How can a nanobody hold a surface that is greasy and strongly charged at once? That is the problem posed by this site on the PaREP1 domain containing protein from Thermoproteus. Its helices present oily and aromatic side chains among many glutamates, with a few lysines and an arginine mixed in. A binder has to cover the oily patches without stranding the charges, and answer the acids with positive charge or hydrogen bonds. Every structure and outcome here is computed: a structure prediction model's interface score, not a laboratory assay, decides how each candidate is labelled.

Target: MVCERWERLMQQAERQGNKGKALEFKEKLVECLVYQTRSLVAERRLDEAEALIKQGRDVAKKYGIEELSFHLDLAEREIKAIRERRAKATAQSS

Starting nanobody, the first baseline: QVQLQESGGGLVQAGGSLRLSCAASGTSLRFYTVGWYRQAPGKERELVAGITSFGRIKYADSVKGRFTISRDNAKNTVYLQMNSLKPEDTAVYYCAVSLLSFFGPDDFFLYWGQGTQVTVSS

Predicted complex (target, then binder):
Amino acid sequence: MVCERWERLMQQAERQGNKGKALEFKEKLVECLVYQTRSLVAERRLDEAEALIKQGRDVAKKYGIEELSFHLDLAEREIKAIRERRAKATAQSS
Amino acid sequence: QVQLQESGGGLVQAGGSLRLSCAASGTSLRFYTVGWYRQAPGKERELVAGITSFGRIKYADSVKGRFTISRDNAKNTVYLQMNSLKPEDTAVYYCAVSLLSFFGPDDFFLYWGQGTQVTVSS
């Protein structure tokens, strides 16, 4: 699973009562999921980006991470815009 | 369109205080890392203080204990309270927005304000 190292470290820090490290690893988990998604979008690997968005949304629900949901929604809006431009260009060339 | 508007700069005597504000439009700052950077003439821009969307705060060593960063999500504004100002604090101060960390790649979400001059006289 993409970015799962950060999820394990976050859970370990939570079990140890280390709230500072747990917060840091939560940030790294979210950053990893969002940056990987945005990298896939930048490379126009849109199906892979959408799959990662679905995985990231499950993570956001599991831990109640509103920040992750927000950034994944932004990435999904960009994907939709790219697909709409491609569909419009194809329709105009026919 | 994300826009950042800085205010609160000016001329102040050493030992004095200023409060800088960074107000955003076009997006909600609560989901971003916001930082204050400064650049003195002939020097590279440096991080002064930052606050993540999760509330984790970082300060440059040179300002610890004197500067305080805070966020008011209702006003979509981030503040830098600068106390015990020194002549070496003189610089243009920039508000910047990054995606989720202070050290993320510049090629993702980096928006800058136009800067506000802070001048500390002896």

Which residues does the starting model use? Numbering simply counts along each chain. In the binder's CDR1, R30 forms a salt bridge with target E66, while F31 and Y32 cover F70 and H71. In CDR2, T52 and R56 engage E27, and F54 sits among L23, K26, V30, I65 and E67. In CDR3, L99 and L100 lie along V34 and H71, S101 hydrogen-bonds to E31, and F108 meets Y35.

What happens when a candidate carries two substitutions, F31V in CDR1 and L99M in CDR3?

Prediction: affinity is expected to fall sharply, so the baseline stays. V31 keeps its backbone hydrogen bond to H71 and its contacts with E67 and F70, but loses E66. M99 keeps R38 and H71 and loses V34 and Y35. Valine's smaller, non-aromatic side chain probably covers less, though the pair can't be separated.

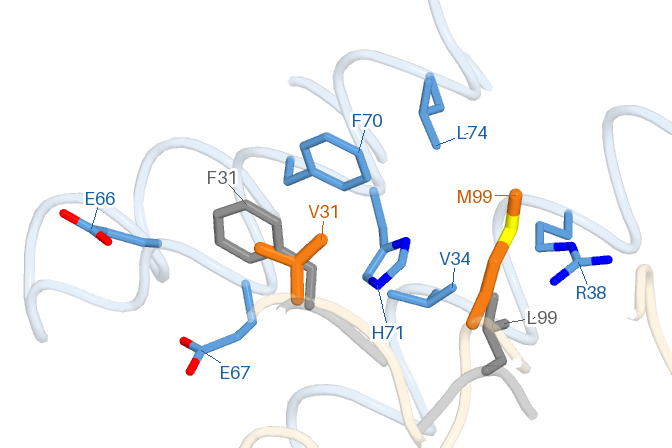
Close-up of F31V and L99M, with the old side chains gray, the new ones orange and target residues such as E66, F70, V34 and H71 blue. The close-ups each come from a single predicted structure, whose polar contacts are dashed; the text counts only contacts that most of the models share.

What does F54S, a large aromatic exchanged for a small polar residue in CDR2, do?

Prediction: the candidate comes out far behind. F54 touches L23, K26, E27, V30, I65 and E67; S54 keeps only L23 and E27, and adds a hydrogen bond to E27. One polar bond probably can't replace that much buried oily surface.

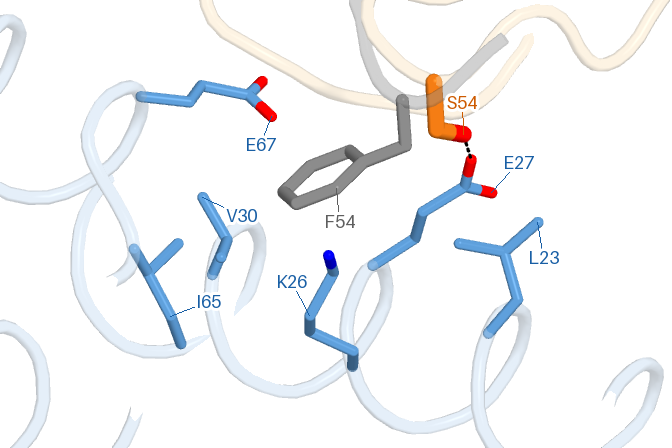
Close-up of F54S with target residues L23, K26, E27, V30, I65 and E67.

Do T27K in CDR1 and T52S in CDR2 change the picture together?

Prediction: the modelled interaction is essentially unchanged, and the baseline is kept. Residue 27 makes at most a marginal contact with F70 before, and no lasting one after. S52 keeps the hydrogen bond to E27 but not the packing against it, perhaps because serine lacks threonine's methyl group. Elsewhere, R30 gains a salt bridge with E67 and R56 touches E24.

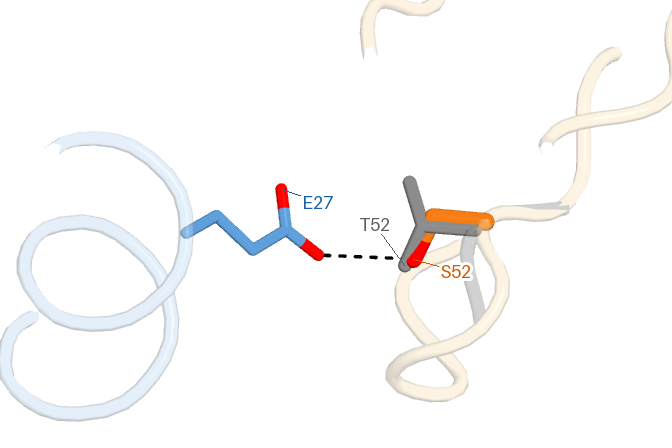
Close-up of T52S beside target residue E27.

What if both CDR1 aromatics go at once, through F31L and Y32S?

Prediction: a large loss of affinity is expected, and the baseline stands. F31 had covered E66, E67 and F70, and Y32 had covered F70 and H71. The model no longer settles on a trustworthy arrangement, so there are no new contacts to interpret. Losing two aromatic rings beside F70 and H71 is a plausible cause, but the shares of the two substitutions are unknown.

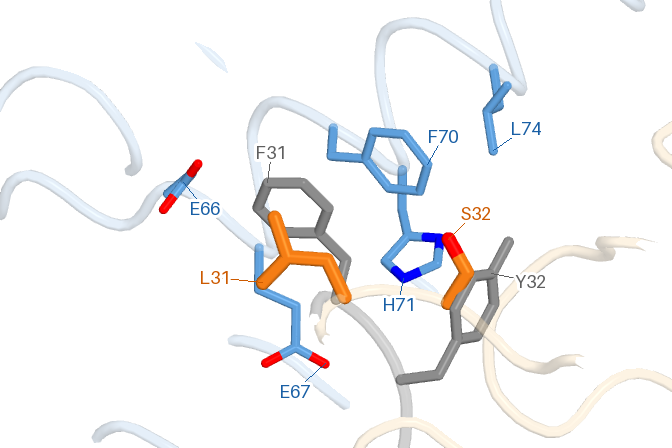
Close-up of F31L and Y32S with target residues E66, E67, F70, H71 and L74.

Can S53L, which puts an oily side chain in CDR2, make a difference?

Prediction: it is expected to enhance affinity, and L53 joins the baseline. S53 only grazes E67, whereas L53 rests firmly against it. The larger side chain probably covers more surface, which seems to outweigh the loss of L99's contact with Y35 and L100's with V34.

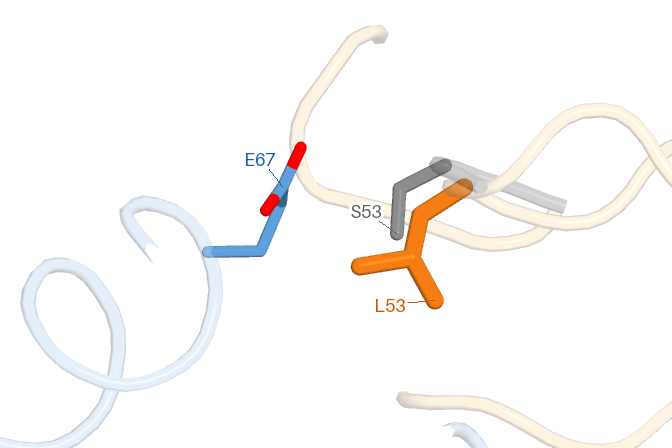
Close-up of S53L beside target residue E67.

How does L99V, a slightly shorter oily residue in CDR3, compare?

Prediction: there is no clear difference, and L99 remains in the baseline. The leucine touches R38 and H71; the valine touches V34 and H71. One oily residue replaces another, so a near tie is unsurprising.

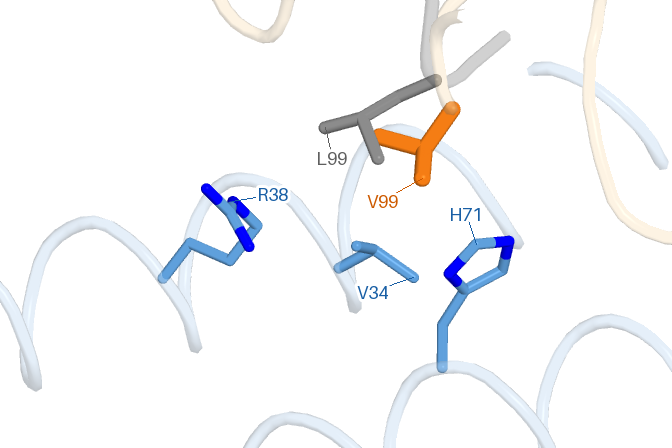
Close-up of L99V with target residues V34, R38 and H71.

What follows from R30F in CDR1 combined with F54W in CDR2?

Prediction: the modelled interaction gets weaker, and neither substitution is kept. F30 makes no lasting contact, so the salt bridge from R30 to E66 is gone. W54 gains a hydrogen bond to E31 but gives up L23, K26 and I65, while T52 and R56 lose contacts with E27. Removing a positive charge that faces an acid probably hurts, but W54 may share the blame.

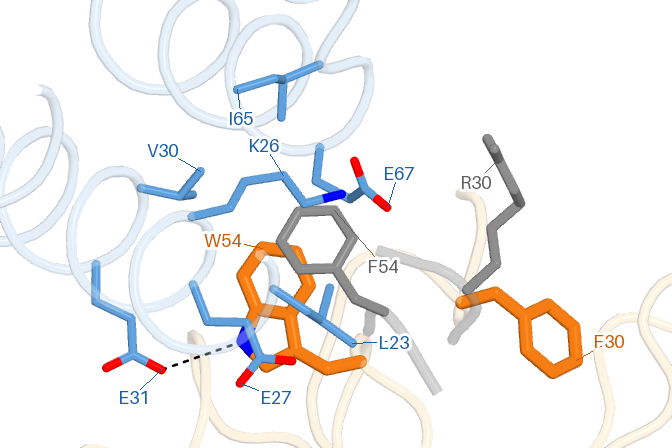
Close-up of R30F and F54W with target residues including L23, E27, V30, E31 and E67.

What do two positive charges do when Y32K in CDR1 meets F108R in CDR3?

Prediction: this candidate falls far behind the baseline. The whole binder shifts on the target. K32 has only marginal contacts with F70, H71 and L74, and R108 likewise with Y35, S39, A42 and E43. T52 loses E27, although L53 and L99 gain contacts with H71. Trading aromatics for charges beside F70 and Y35 probably costs oily contact, but the pair leaves each contribution open.

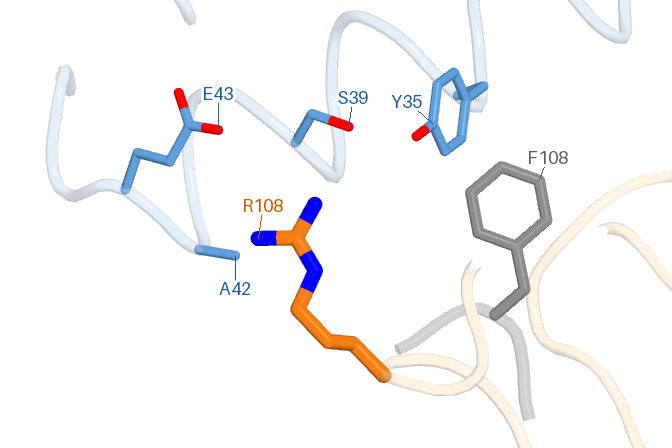
Close-up of F108R, with the old binder laid onto the new pose, near target residues Y35, S39, A42 and E43.

Can an aromatic stand in for a positive charge in CDR2, as in R56Y?

Prediction: affinity is expected to drop, so R56 stays. The arginine packs on L23 and E27 and forms a salt bridge with E27. Y56 packs on L23, E24 and E27 and hydrogen-bonds to the backbone of G20 and E24. The new contacts are numerous, but tyrosine is neutral and can't replace the salt bridge, a likely reason for the loss.

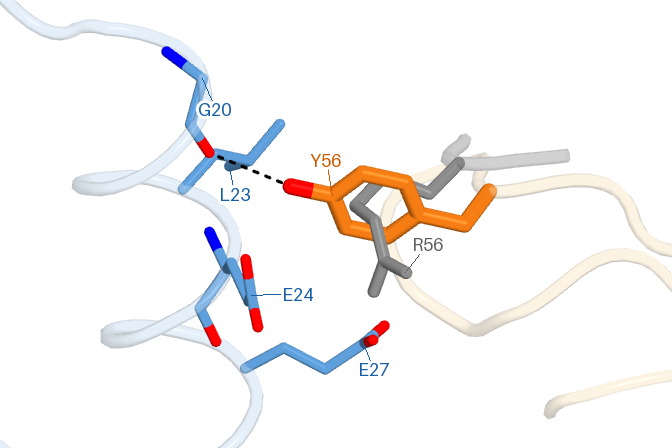
Close-up of R56Y with target residues G20, L23, E24 and E27.

What does L100S do, swapping an oily CDR3 residue for a small polar one?

Prediction: the candidate comes out ahead, and S100 enters the baseline. L100 packs on V30 and E31; S100 only brushes E31 and Y35. Meanwhile L99 gains packing and a backbone hydrogen bond at Y35, and S101 reaches E27, though L99 leaves R38. A smaller side chain here may let its neighbors sit closer.

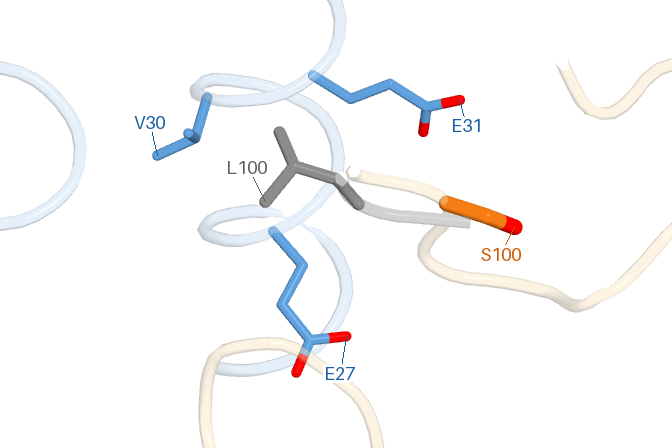
Close-up of L100S with target residues E27, V30 and E31.

Would S100R, a positive charge at that same CDR3 position, use the nearby acid?

Prediction: it does, yet the modelled interaction weakens and S100 is retained. R100 packs on E31 and Y35 and forms a salt bridge with E31, and R30 gains one with E67. But L99 loses V34 and its backbone bond to Y35, and L110 loses R38. The bulk of arginine probably disturbs these neighbors.

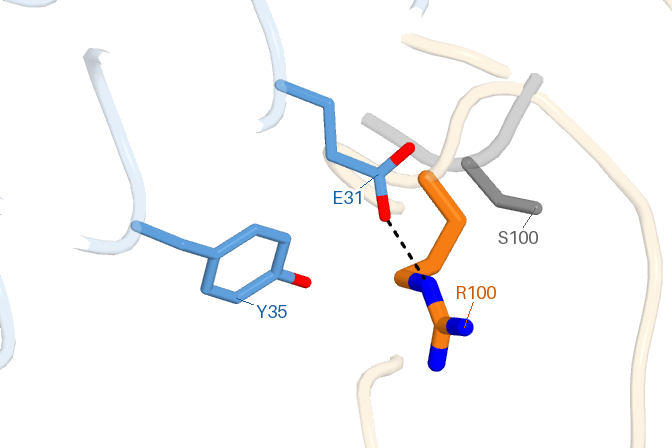
Close-up of S100R with target residues E31 and Y35.

What happens next door with S101Y, a much larger CDR3 side chain?

Prediction: a severe loss of affinity is expected, and S101 stays. The serine packs on E27 and hydrogen-bonds to E31; the tyrosine holds no lasting contact with the target. It is probably too big for the space the serine occupies.

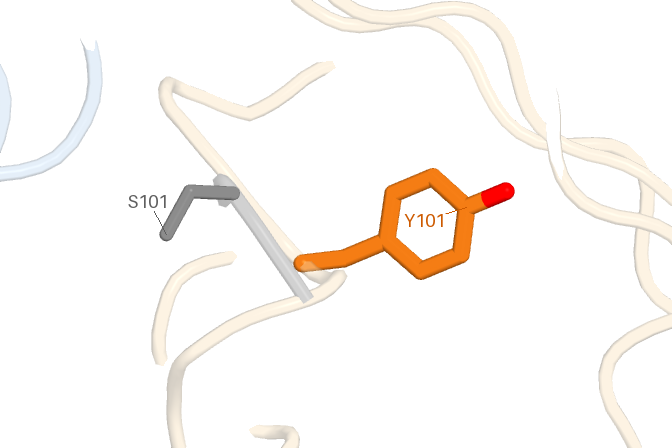
Close-up of S101Y, with the old binder laid onto the new pose and no target residue close enough to be drawn.

Can a smaller, more polar ring serve in CDR2, as in F54H?

Prediction: the candidate lands far below the baseline, which keeps F54. The phenylalanine packs on L23, K26, E27, V30 and E67, and its backbone bonds to E27. With histidine, the model can't place the binder reliably, so no replacement contacts can be read. Histidine's greater polarity probably suits this oily patch poorly.

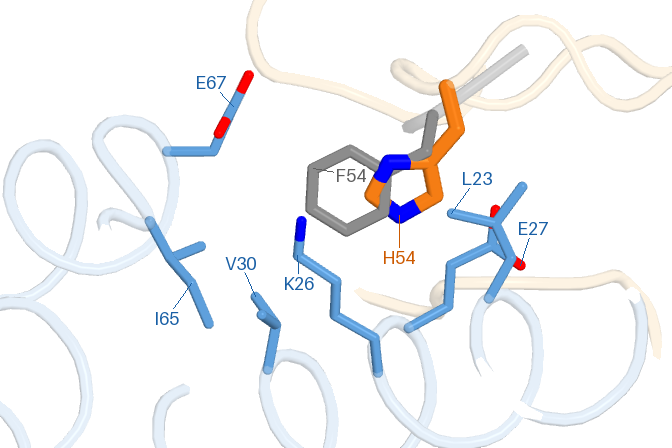
Close-up of F54H, with the variant laid onto the earlier design's pose, near target residues L23, K26, E27, V30, I65 and E67.

What do S98G and L99V do together in CDR3?

Prediction: the modelled interaction gets stronger, and both substitutions are carried forward. S98 barely meets Y35, and G98 has no lasting contact. V99 keeps V34 and H71 but gives up Y35. Elsewhere F103 reaches K28, and F108 gains E31 and V34 while losing its backbone bond to Y35. Those gains may explain the result. L99V alone made no clear difference in an earlier baseline, but S98G is never tested alone, so the credit stays shared.

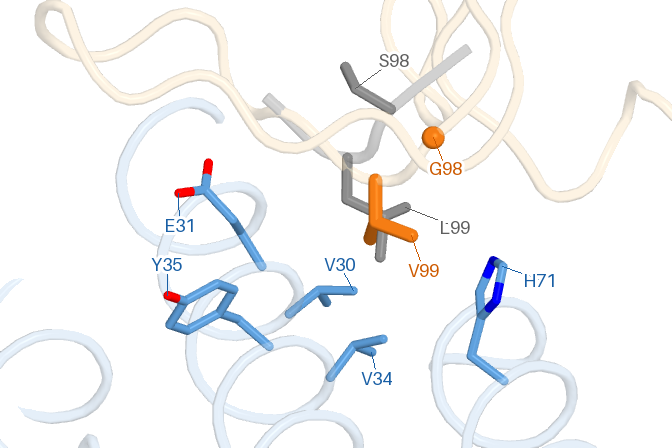
Close-up of S98G and L99V with target residues V30, E31, V34, Y35 and H71.

Does F31Y in CDR1, paired with F102L in CDR3, matter?

Prediction: the two versions are too close to separate, so the baseline is unchanged. Y31 repeats every contact of F31: E66, E67, F70 and the backbone hydrogen bond to H71. Residue 102 has no lasting target contact in either form. Keeping an aromatic ring at 31 probably preserves the fit.

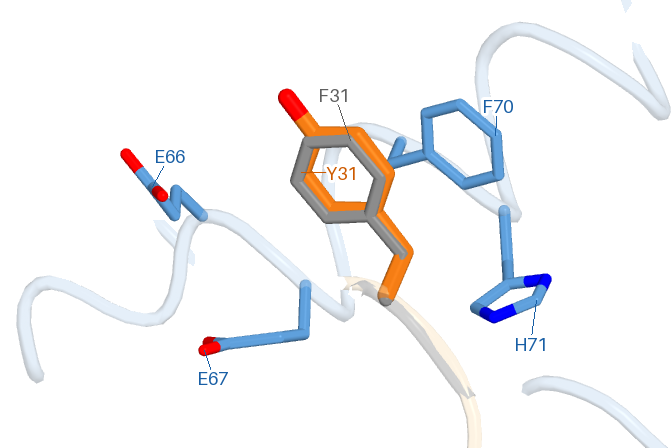
Close-up of F31Y with target residues E66, E67, F70 and H71.

Is a positive charge better than an oily side chain facing an acid, as L53K in CDR2 would test?

Prediction: no, affinity is expected to decrease, and L53 stays. Both side chains pack on E67, and no salt bridge appears for the lysine. The listed contacts don't explain the loss.

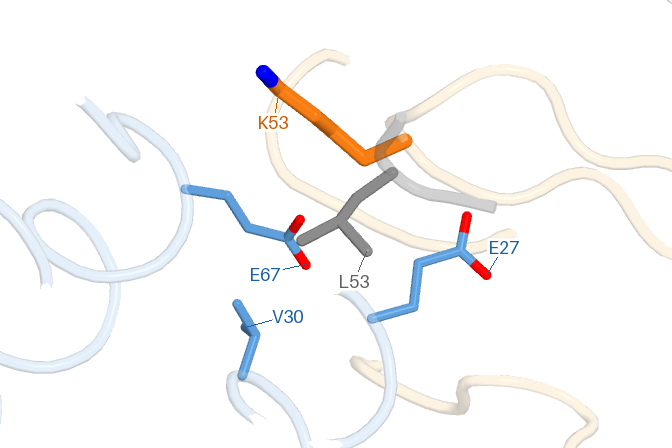
Close-up of L53K with target residues E27, V30 and E67.

And what does F103W, a larger aromatic in CDR3, bring?

Prediction: it is expected to leave affinity about where it was, so F103 is kept. The phenylalanine packs on E24, F25 and K28. The tryptophan keeps E24 and F25, adds target W6 and a hydrogen bond to E24, and loses K28. Gains and losses may roughly cancel.

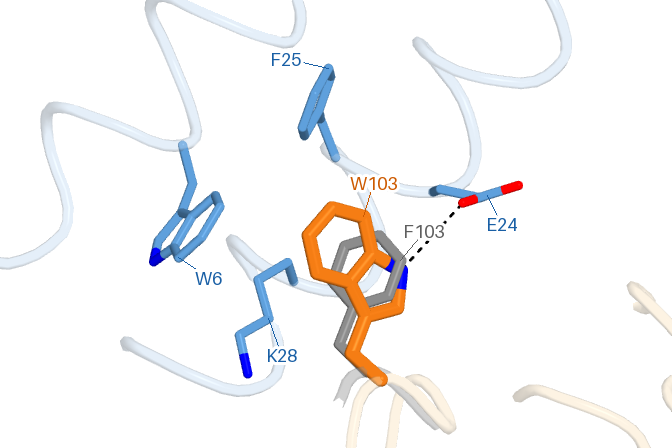
Close-up of F103W with target residues W6, E24, F25 and K28.

Which design ends up best? It is the baseline carrying S53L, S98G, L99V and L100S, predicted to be far ahead of the starting nanobody, with a confidently modelled interface.

Final design: QVQLQESGGGLVQAGGSLRLSCAASGTSLRFYTVGWYRQAPGKERELVAGITLFGRIKYADSVKGRFTISRDNAKNTVYLQMNSLKPEDTAVYYCAVGVSSFFGPDDFFLYWGQGTQVTVSS

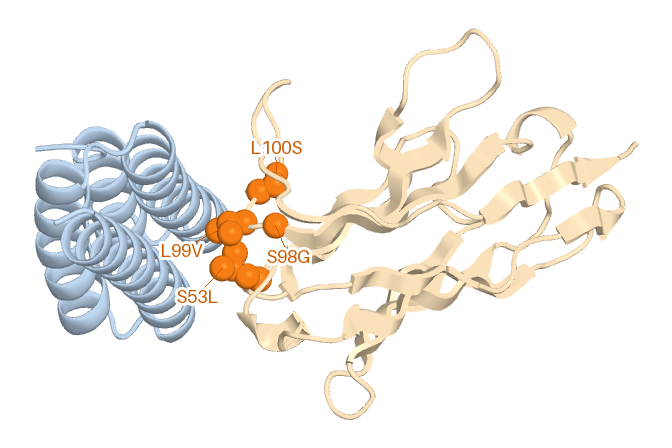
The whole final complex, with the target pale blue, the binder pale orange and the side chains that differ from the start shown as orange spheres.

What, then, does this target want from a binder? The predictions favor a large oily aromatic at 54, set among L23, V30 and I65: serine and histidine each fare far worse there, and tryptophan falls short in a pair. They favor an aromatic at 31, where tyrosine matches phenylalanine, and suggest keeping Y32 and F108, though those two change only in pairs. Position 103 accepts either phenylalanine or tryptophan.

For the acids, they favor arginine at 56 for E27 and, less certainly, at 30 for E66. Threonine at 52 also serves E27, and serine seems tolerable. At 53, leucine is preferred over both serine and lysine.

CDR3 calls for restraint: a small serine at 100 and at 101, and a modest oily residue, leucine or valine, at 99. The value of glycine at 98 remains unsettled. What to avoid is bulk at 100 or 101, polar replacements at 54, and the assumption that a new salt bridge or hydrogen bond pays for contacts lost around it.